# Mutating a nanobody against a CENP-V/GFA domain protein

The target was a CENP-V/GFA domain-containing protein from Gammaproteobacteria.

Target sequence: MVTGSCICNTIEFEVAGDDFEVVQCHCSKCRRITGSTADAMIVVPRNTLTWIKGLESISTYKSENGGGRSFCGNCGGPLPNEDGDVYWVPAGILNGDYKATVKAHIYVGSKLPWEEIGGSAPQYEENVT

Starting nanobody, numbered sequentially: EVQLVESGGGLVQAGGSLRLSCAASGSISSFNFLGWYRQAPGKQRVVVASILLDVIKLYSNSVKGRFTISRDNAKNTVYLQMNSLKPEDTAVYYCWLRRFNGVEYWGQGTQVTVSS

Folding the sequences together gives this model.
């Protein structure tokens, strides 16, 4: 089990497993919603994530095009966002020692021009395909 | 509009193997989510295996290590290799494709029956 929380600790959750795969999305929407160079996302099956406390404080944004993000209503910290049978988990909010492998960078055609992407993971101009 | 047709189901003895195929009437390369769900008698449809963003494969705990999902974009086909089958794997198996914008397509299902 790996735990995570928002920065104010109002909202806490846990995820089964200890070895995760990360996709980093460099599209402009992902950069805007995170305020960073990319959105580093871990995807897990919905039934492997359990909310420990604070569910009532979650705020959710959904765009007209179907994308969404969840945030702590108190501190604004990013949180896992439910999407059908999965959760999209911001990779930076998981606690403790766990394994993670970056599997891909997507939409690198939209990355900030000053960013240099490290590592050996495949880079895709848009979606993986 | 994409149509999905599953095949490869049937009756098999416990410990046996089956390979399911899902043929799409159009390109599958535009879909961000590909998967297999199953529905056992009297139960809700649940995810069995999925491919997300072409690079992440997820499996339910009950099938992990026994089932393998794969895809062939040139043939517009999604596969589910099912090994070491158990009676509890008996269900109707559905192919599923989805885009980020929420547009999704389902096949009609193929029956898998595992006898003891």
């Amino acid at each position: 089990m790996v735990t995570g929380s928002c920065i104010c600790n109002t909202i806490e959750f846990e995820v089964a497993g200890d070895d995760f795969e990360v996709v980093q999305c460099h599209c402009s929407k992902c950069r805007r919603i995170t305020g960073s160079t990319a959105d580093a996302m871990i995807v897990v099956p919905r039934n492997t994530l359990t909310w420990i406390k604070g569910l009532e404080s979650i705020s959710t944004y959904k765009s007209e095009n179907g994308g969404g993000r969840s945030f702590c209503g108190n501190c604004g910290g990013p949180l896992p966002n439910e999407d059908g049978d999965v959760y999209w988990v911001p990779a930076g909010i998981l606690n403790g020692d766990y394994k993670a492998t970056v599997k891909a960078h997507i939409y690198v055609g939209s990355k900030l021009p000053w960013e240099e992407i490290g590592g050996s993971a495949p880079q895709y101009e848009e979606n993986v395909t | 509009e994409v149509q999905l047709v599953e095949s490869g189901g049937g009756l098999v003895q416990a410990g046996g193997s089956l390979r399911l195929s899902c043929a799409a009437s159009g390109s599958i390369s535009s879909f961000n989510f590909l998967g297999w769900y199953r529905q056992a008698p009297g139960k809700q449809r649940v995810v069995v295996a999925s491919i997300l963003l072409d690079v992440i494969k997820l499996y339910s705990n009950s099938v992990k290590g026994r089932f393998t999902i794969s895809r062939d974009n040139a043939k517009n086909t999604v596969y589910l290799q099912m090994n070491s089958l158990k009676p509890e794997d008996t269900a109707v198996y559905y192919c599923w494709l989805r885009r980020f914008n929420g547009v999704e397509y389902w096949g009609q299902g193929t029956q898998v029956t595992v006898s003891s």

All structures and binding outcomes here were computed, and none was measured in an experiment.

## Trial 1: L52Y+N101S

L52Y+N101S was predicted to enhance affinity over the starting design and became the baseline. In the binder's CDR2 loop, Leu52 had touched target Val43; the larger Tyr52 also reached Val86 and Trp88. Binder Ile56 gained contact with target Glu21, while position 101 in CDR3 stayed peripheral. Fuller coverage of a hydrophobic patch plausibly helped, though neither mutation was tried alone.

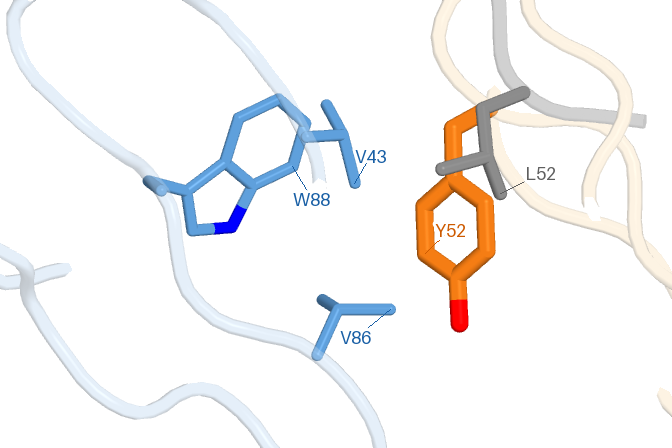
L52Y beside target Val43, Val86 and Trp88, with the old side chain gray, the new one orange and target residues blue. Only one of the repeated predictions is pictured each time, with dashes for its possible hydrogen bonds; the text follows the consensus of the predictions, so the two can differ.

## Trial 2: N32H+F100M

N32H+F100M was modelled as binding more tightly than the baseline and was carried forward. In CDR1, Asn32 had only grazed target Asn127, whereas His32 rested against it and formed a hydrogen bond. Binder position 100 made only glancing contacts before and after. Histidine's polar ring, able both to pack and to bond, seemed the likelier contributor.

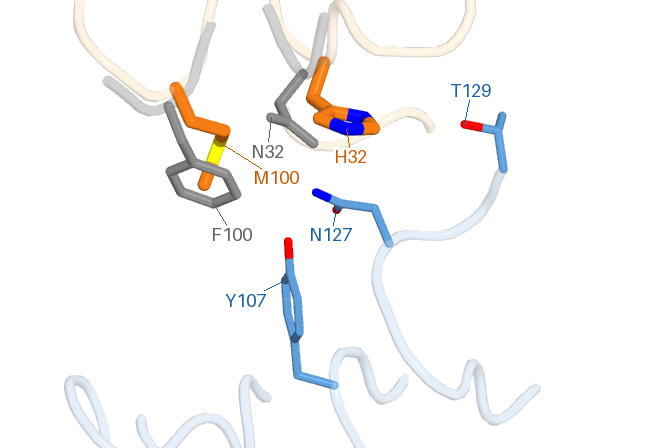
N32H+F100M with target Tyr107, Asn127 and Thr129.

## Trial 3: S29R+H32V

With S29R+H32V, the target was expected to be held far more weakly, so the baseline stood. Binder Arg29 lay against target Thr129, and its backbone hydrogen bond moved from there to Asn127. Val32, whose side chain cannot hydrogen-bond, lost histidine's hold on Asn127 and found no lasting replacement, a possible cause of the decline.

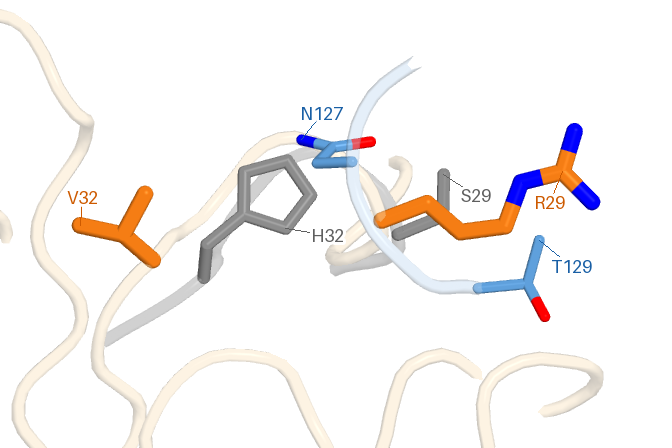
S29R+H32V near target Asn127 and Thr129.

## Trial 4: L53F+D54E

For predicted binding, L53F+D54E was harmful, and it was dropped. In CDR2, Phe53 kept leucine's contacts with target Val23 and Trp88 and added Met41 and Ile106. Binder Glu54 touched target Val128, as aspartate had. The contacts did not explain the loss, although either larger side chain might have fitted less comfortably.

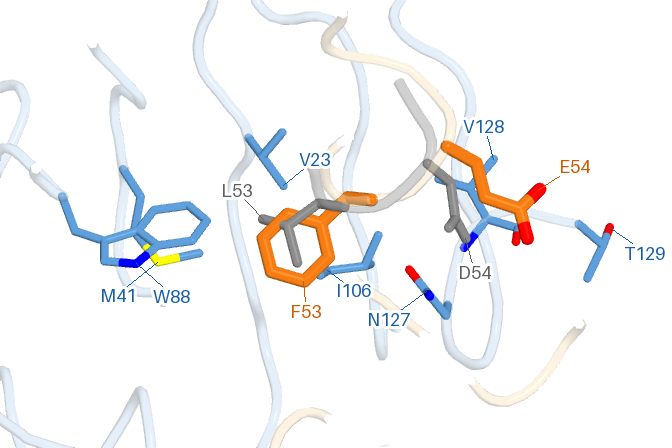
L53F+D54E among target Val23, Met41, Trp88, Ile106 and Val128.

## Trial 5: H32F+S101L

H32F+S101L was predicted to reduce affinity sharply, leaving the baseline unchanged. Binder Phe32 settled against target Ile106 and Tyr107, giving up the bond to Asn127, and binder Ser29 lost its backbone bond to target Thr129. Leu101 merely brushed target Asn65. The result suggested that a ring without histidine's nitrogens was a poor substitute.

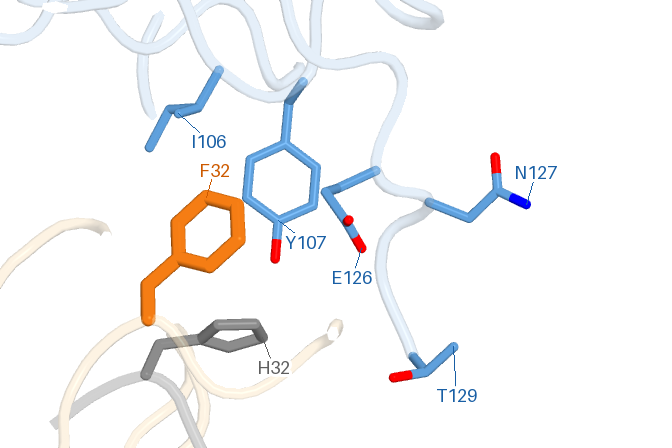
H32F with target Ile106, Tyr107, Asn127 and Thr129.

## Trial 6: S29W+F33H+Y52I

S29W+F33H+Y52I gave a looser predicted binder and was set aside. Binder Trp29 lost serine's backbone bond to target Thr129. His33 exchanged packing against target Trp88 for a bond to Asp85 and contact with Val86, while neighboring binder His32 switched from target Asn127 to Asp83. Ile52 kept tyrosine's three partners. CDR1's release of the target's C-terminal tail may have outweighed the new bonds.

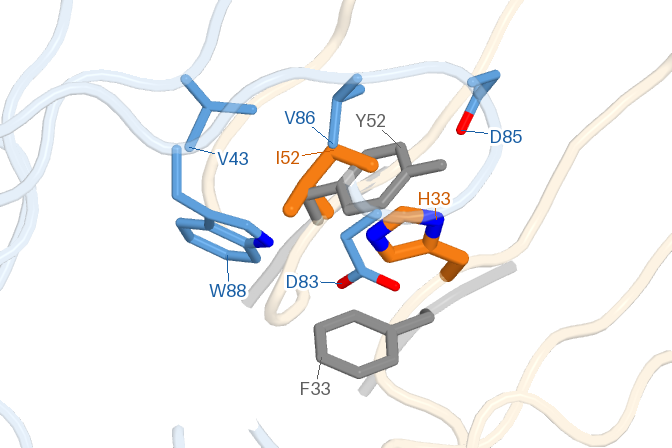
F33H+Y52I with target Val43, Asp83, Asp85, Val86 and Trp88.

## Trial 7: S29L+D54N

With S29L+D54N, a tighter hold was expected, and this design became the baseline. Binder Asn54 retained contact with target Val128 and added hydrogen bonds to its backbone and to Asn127, perhaps because an amide can donate as well as accept. Leu29's backbone bond moved from target Thr129 to Asn127, and binder Leu53 reached target Ile106. Binder His32 lost its bond to Asn127, so that particular bond appeared dispensable.

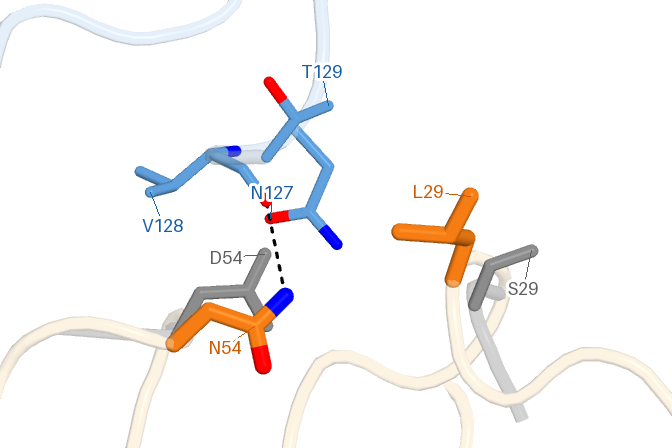
S29L+D54N beside target Asn127, Val128 and Thr129.

## Trial 8: L29W+I56W

L29W+I56W was very damaging to modelled binding and was discarded. In CDR2, Ile56 had lain against target Glu21, Val23, Val43 and Lys103; Trp56 met Val23, Met41 and Trp88 as the nanobody shifted position. Trp29 had no stable partner, and binder positions 29 and 54 both lost bonds to target Asn127. One or both bulky indoles may have been incompatible with the earlier fit.

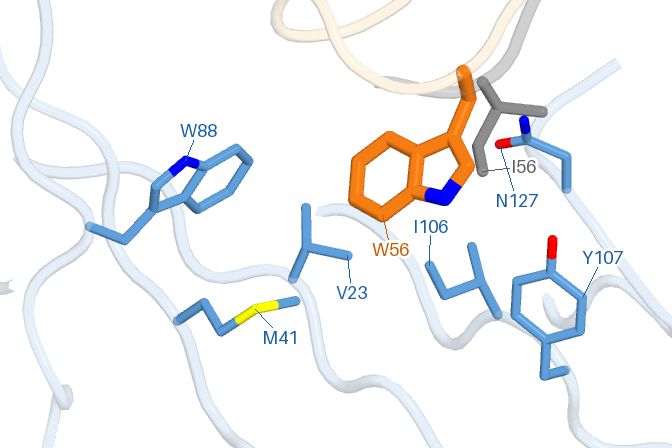
I56W near target Val23, Met41 and Trp88, with the old binder superimposed on the new pose.

## Trial 9: L53Q+L58P

L53Q+L58P was predicted to lower affinity greatly and was not kept. Binder Leu53 had covered target Val23, Trp88 and Ile106, and Leu58 had covered Val43 and Pro45. The variant could not be placed reliably, so its contacts were unknown. Polar glutamine may have suited that hydrophobic surface poorly, or proline may have distorted the CDR2 backbone.

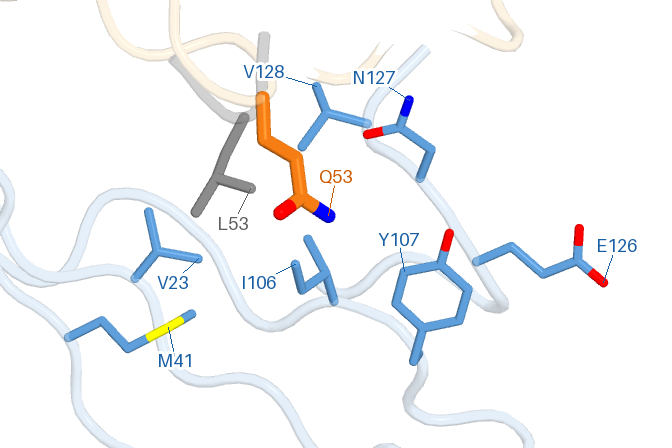
L53Q laid onto the earlier design's pose, near target Val23, Met41 and Ile106.

## Trial 10: F33D+N54D+K57T

F33D+N54D+K57T was computed to bind more tightly than the baseline and replaced it. Binder Asp54 traded asparagine's bonds for bonds to the side chain and backbone of target Thr129. Binder His32 left target Tyr107 to bond with Asn127 and Thr129, Met100 settled against Tyr107, and Leu29 lost its backbone bond. Asp33 gave up phenylalanine's contact with target Trp88, and position 57 remained unengaged. Since aspartate had been replaced in an earlier improvement, its value at 54 probably depended on its neighbors.

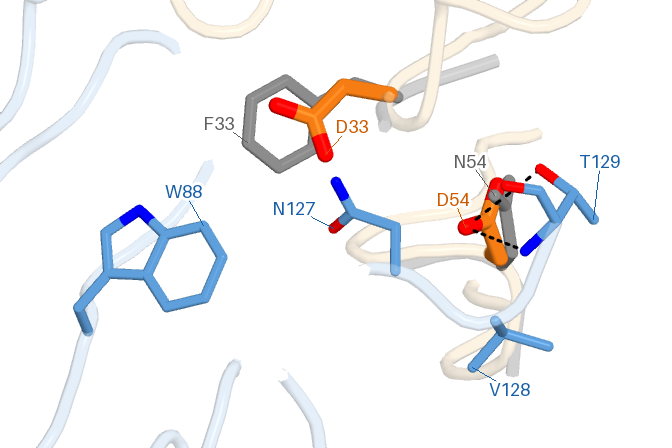
F33D+N54D with target Trp88, Asn127, Val128 and Thr129.

## Trial 11: D54Q+L58I

Adopting D54Q+L58I was expected to weaken the hold on the target, so the baseline stayed. Binder Gln54 touched target Asn127 and Val128 but lacked aspartate's bonds to Thr129. Binder His32 swapped both its tail bonds for one to target Tyr107. Ile58 kept target Pro45 and added Val43, apparently too little to offset the disrupted polar network.

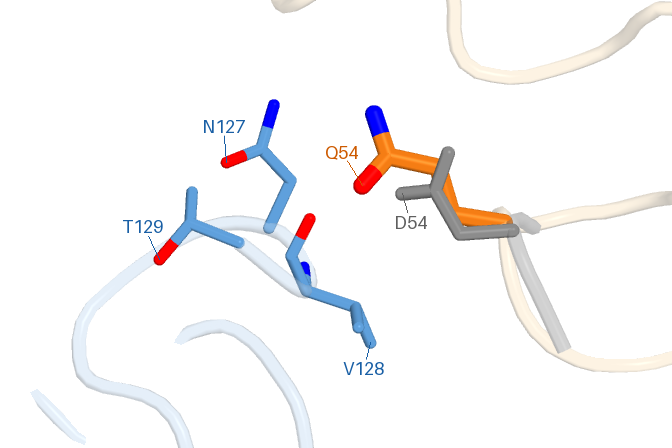
D54Q beside target Asn127, Val128 and Thr129.

## Trial 12: D54E+S101F

D54E+S101F was detrimental to predicted binding and was also dropped. Binder Glu54 bonded with target Asn127 and Val128 as well as Thr129, and Phe101 turned a marginal position into one touching target Gly67 and Trp88. Binder His32 exchanged its bond to target Thr129 for one to Tyr107. The richer contacts left the result largely unexplained, though every variant with a longer side chain at 54 had fared worse.

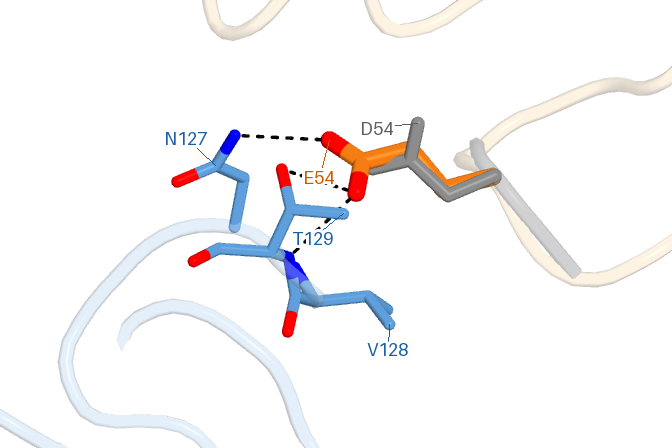
D54E with target Asn127, Val128 and Thr129.

## Trial 13: M100T+G102T

M100T+G102T was predicted to leave affinity about the same, and the baseline was retained. In CDR3, Thr100 lost methionine's contact with target Tyr107, while Thr102, like glycine, only skimmed the target loop around Asn65. Binder Ser101 gained a bond to the backbone of target Gly66, and Leu29's backbone gained one to target Thr129. Gains and losses may have cancelled.

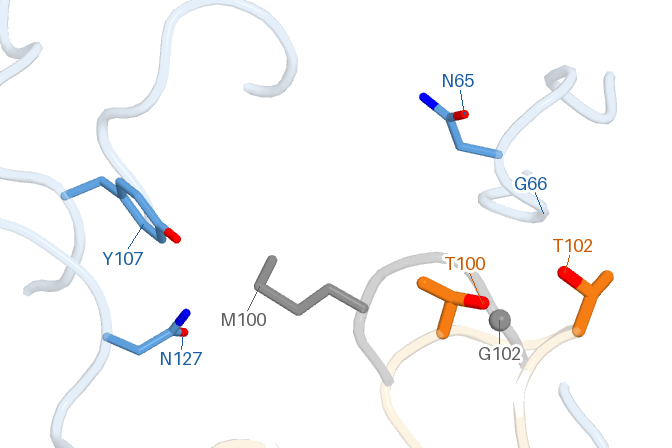
M100T+G102T near target Asn65, Gly66, Tyr107 and Asn127.

## Trial 14: H32T+Y52M

H32T+Y52M was modelled as far looser than the baseline and was rejected. Binder Thr32 still touched target Asn127 but made neither of histidine's hydrogen bonds, perhaps for lack of reach. Met52 kept target Val43 and Val86 but lost tyrosine's aromatic partner, Trp88. Either loss could have contributed.

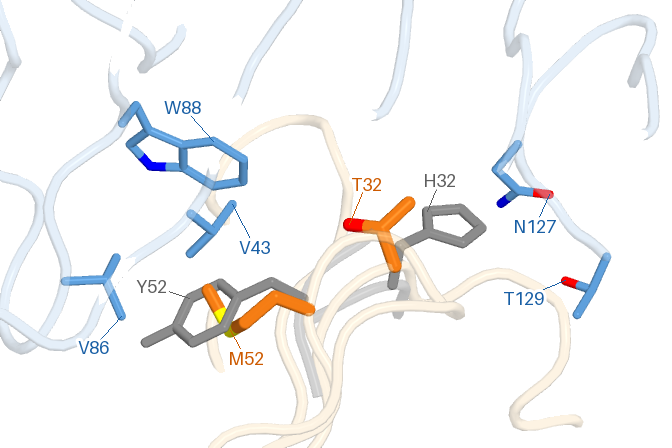
H32T+Y52M with target Val43, Val86, Trp88, Asn127 and Thr129.

## Trial 15: H32T+I56N

With H32T+I56N, a much weaker hold was expected, and the baseline remained. No reliable arrangement of the complex emerged. Binder His32 had bonded to the target's tail, and Ile56 had rested on target Glu21, Val23 and Lys103. Shortening the first and making the second polar might have undermined both attachments.

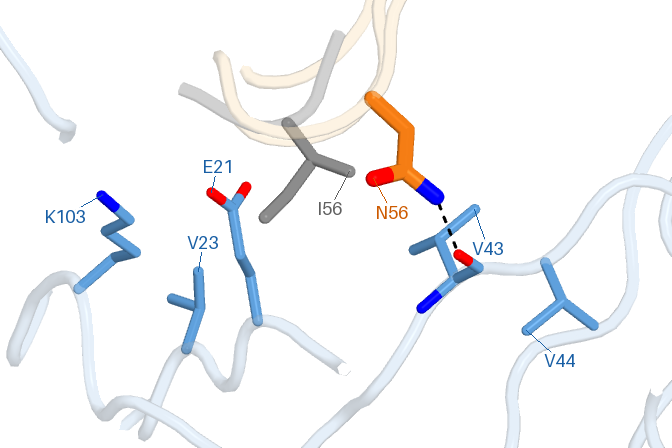
I56N with target Glu21, Val23, Val43 and Lys103.

## What this target wants from a binder

The best design came from trial 10. It carried S29L+N32H+F33D+L52Y+K57T+F100M+N101S, had a confidently modelled interface and was predicted to bind far better than the start.

Final sequence: EVQLVESGGGLVQAGGSLRLSCAASGSILSFHDLGWYRQAPGKQRVVVASIYLDVITLYSNSVKGRFTISRDNAKNTVYLQMNSLKPEDTAVYYCWLRRMSGVEYWGQGTQVTVSS

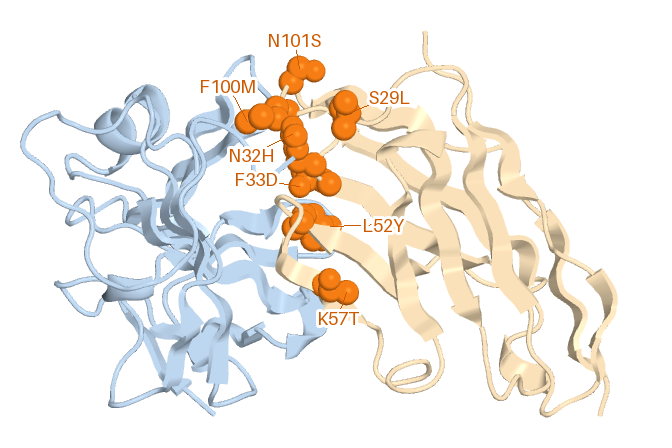
The final complex, with the target pale blue, the binder pale orange and side chains that differ from the start as orange spheres.

The predictions favored a largely hydrophobic CDR2 against the target's strands: binder Tyr52 over Val43, Val86 and Trp88, with aliphatic Leu53, Ile56 and Leu58 covering the surface around Val23 and Pro45. At the target's tail, they favored hydrogen bonding from binder His32 and a short polar residue at 54, aspartate or asparagine depending on context, with binder Val55 against target Val128. Binder Tyr37 and Val47 met target Asp85, and Arg98 formed a salt bridge with target Asp83, although none of these three was varied.

The predictions disfavored designs that replaced His32, lengthened residue 54, put tryptophan at 29, or introduced aromatic or polar residues at 53 or 56 or proline at 58. Because mutations always came in groups, these preferences remained inferences, and extra contacts alone did not ensure better predicted binding.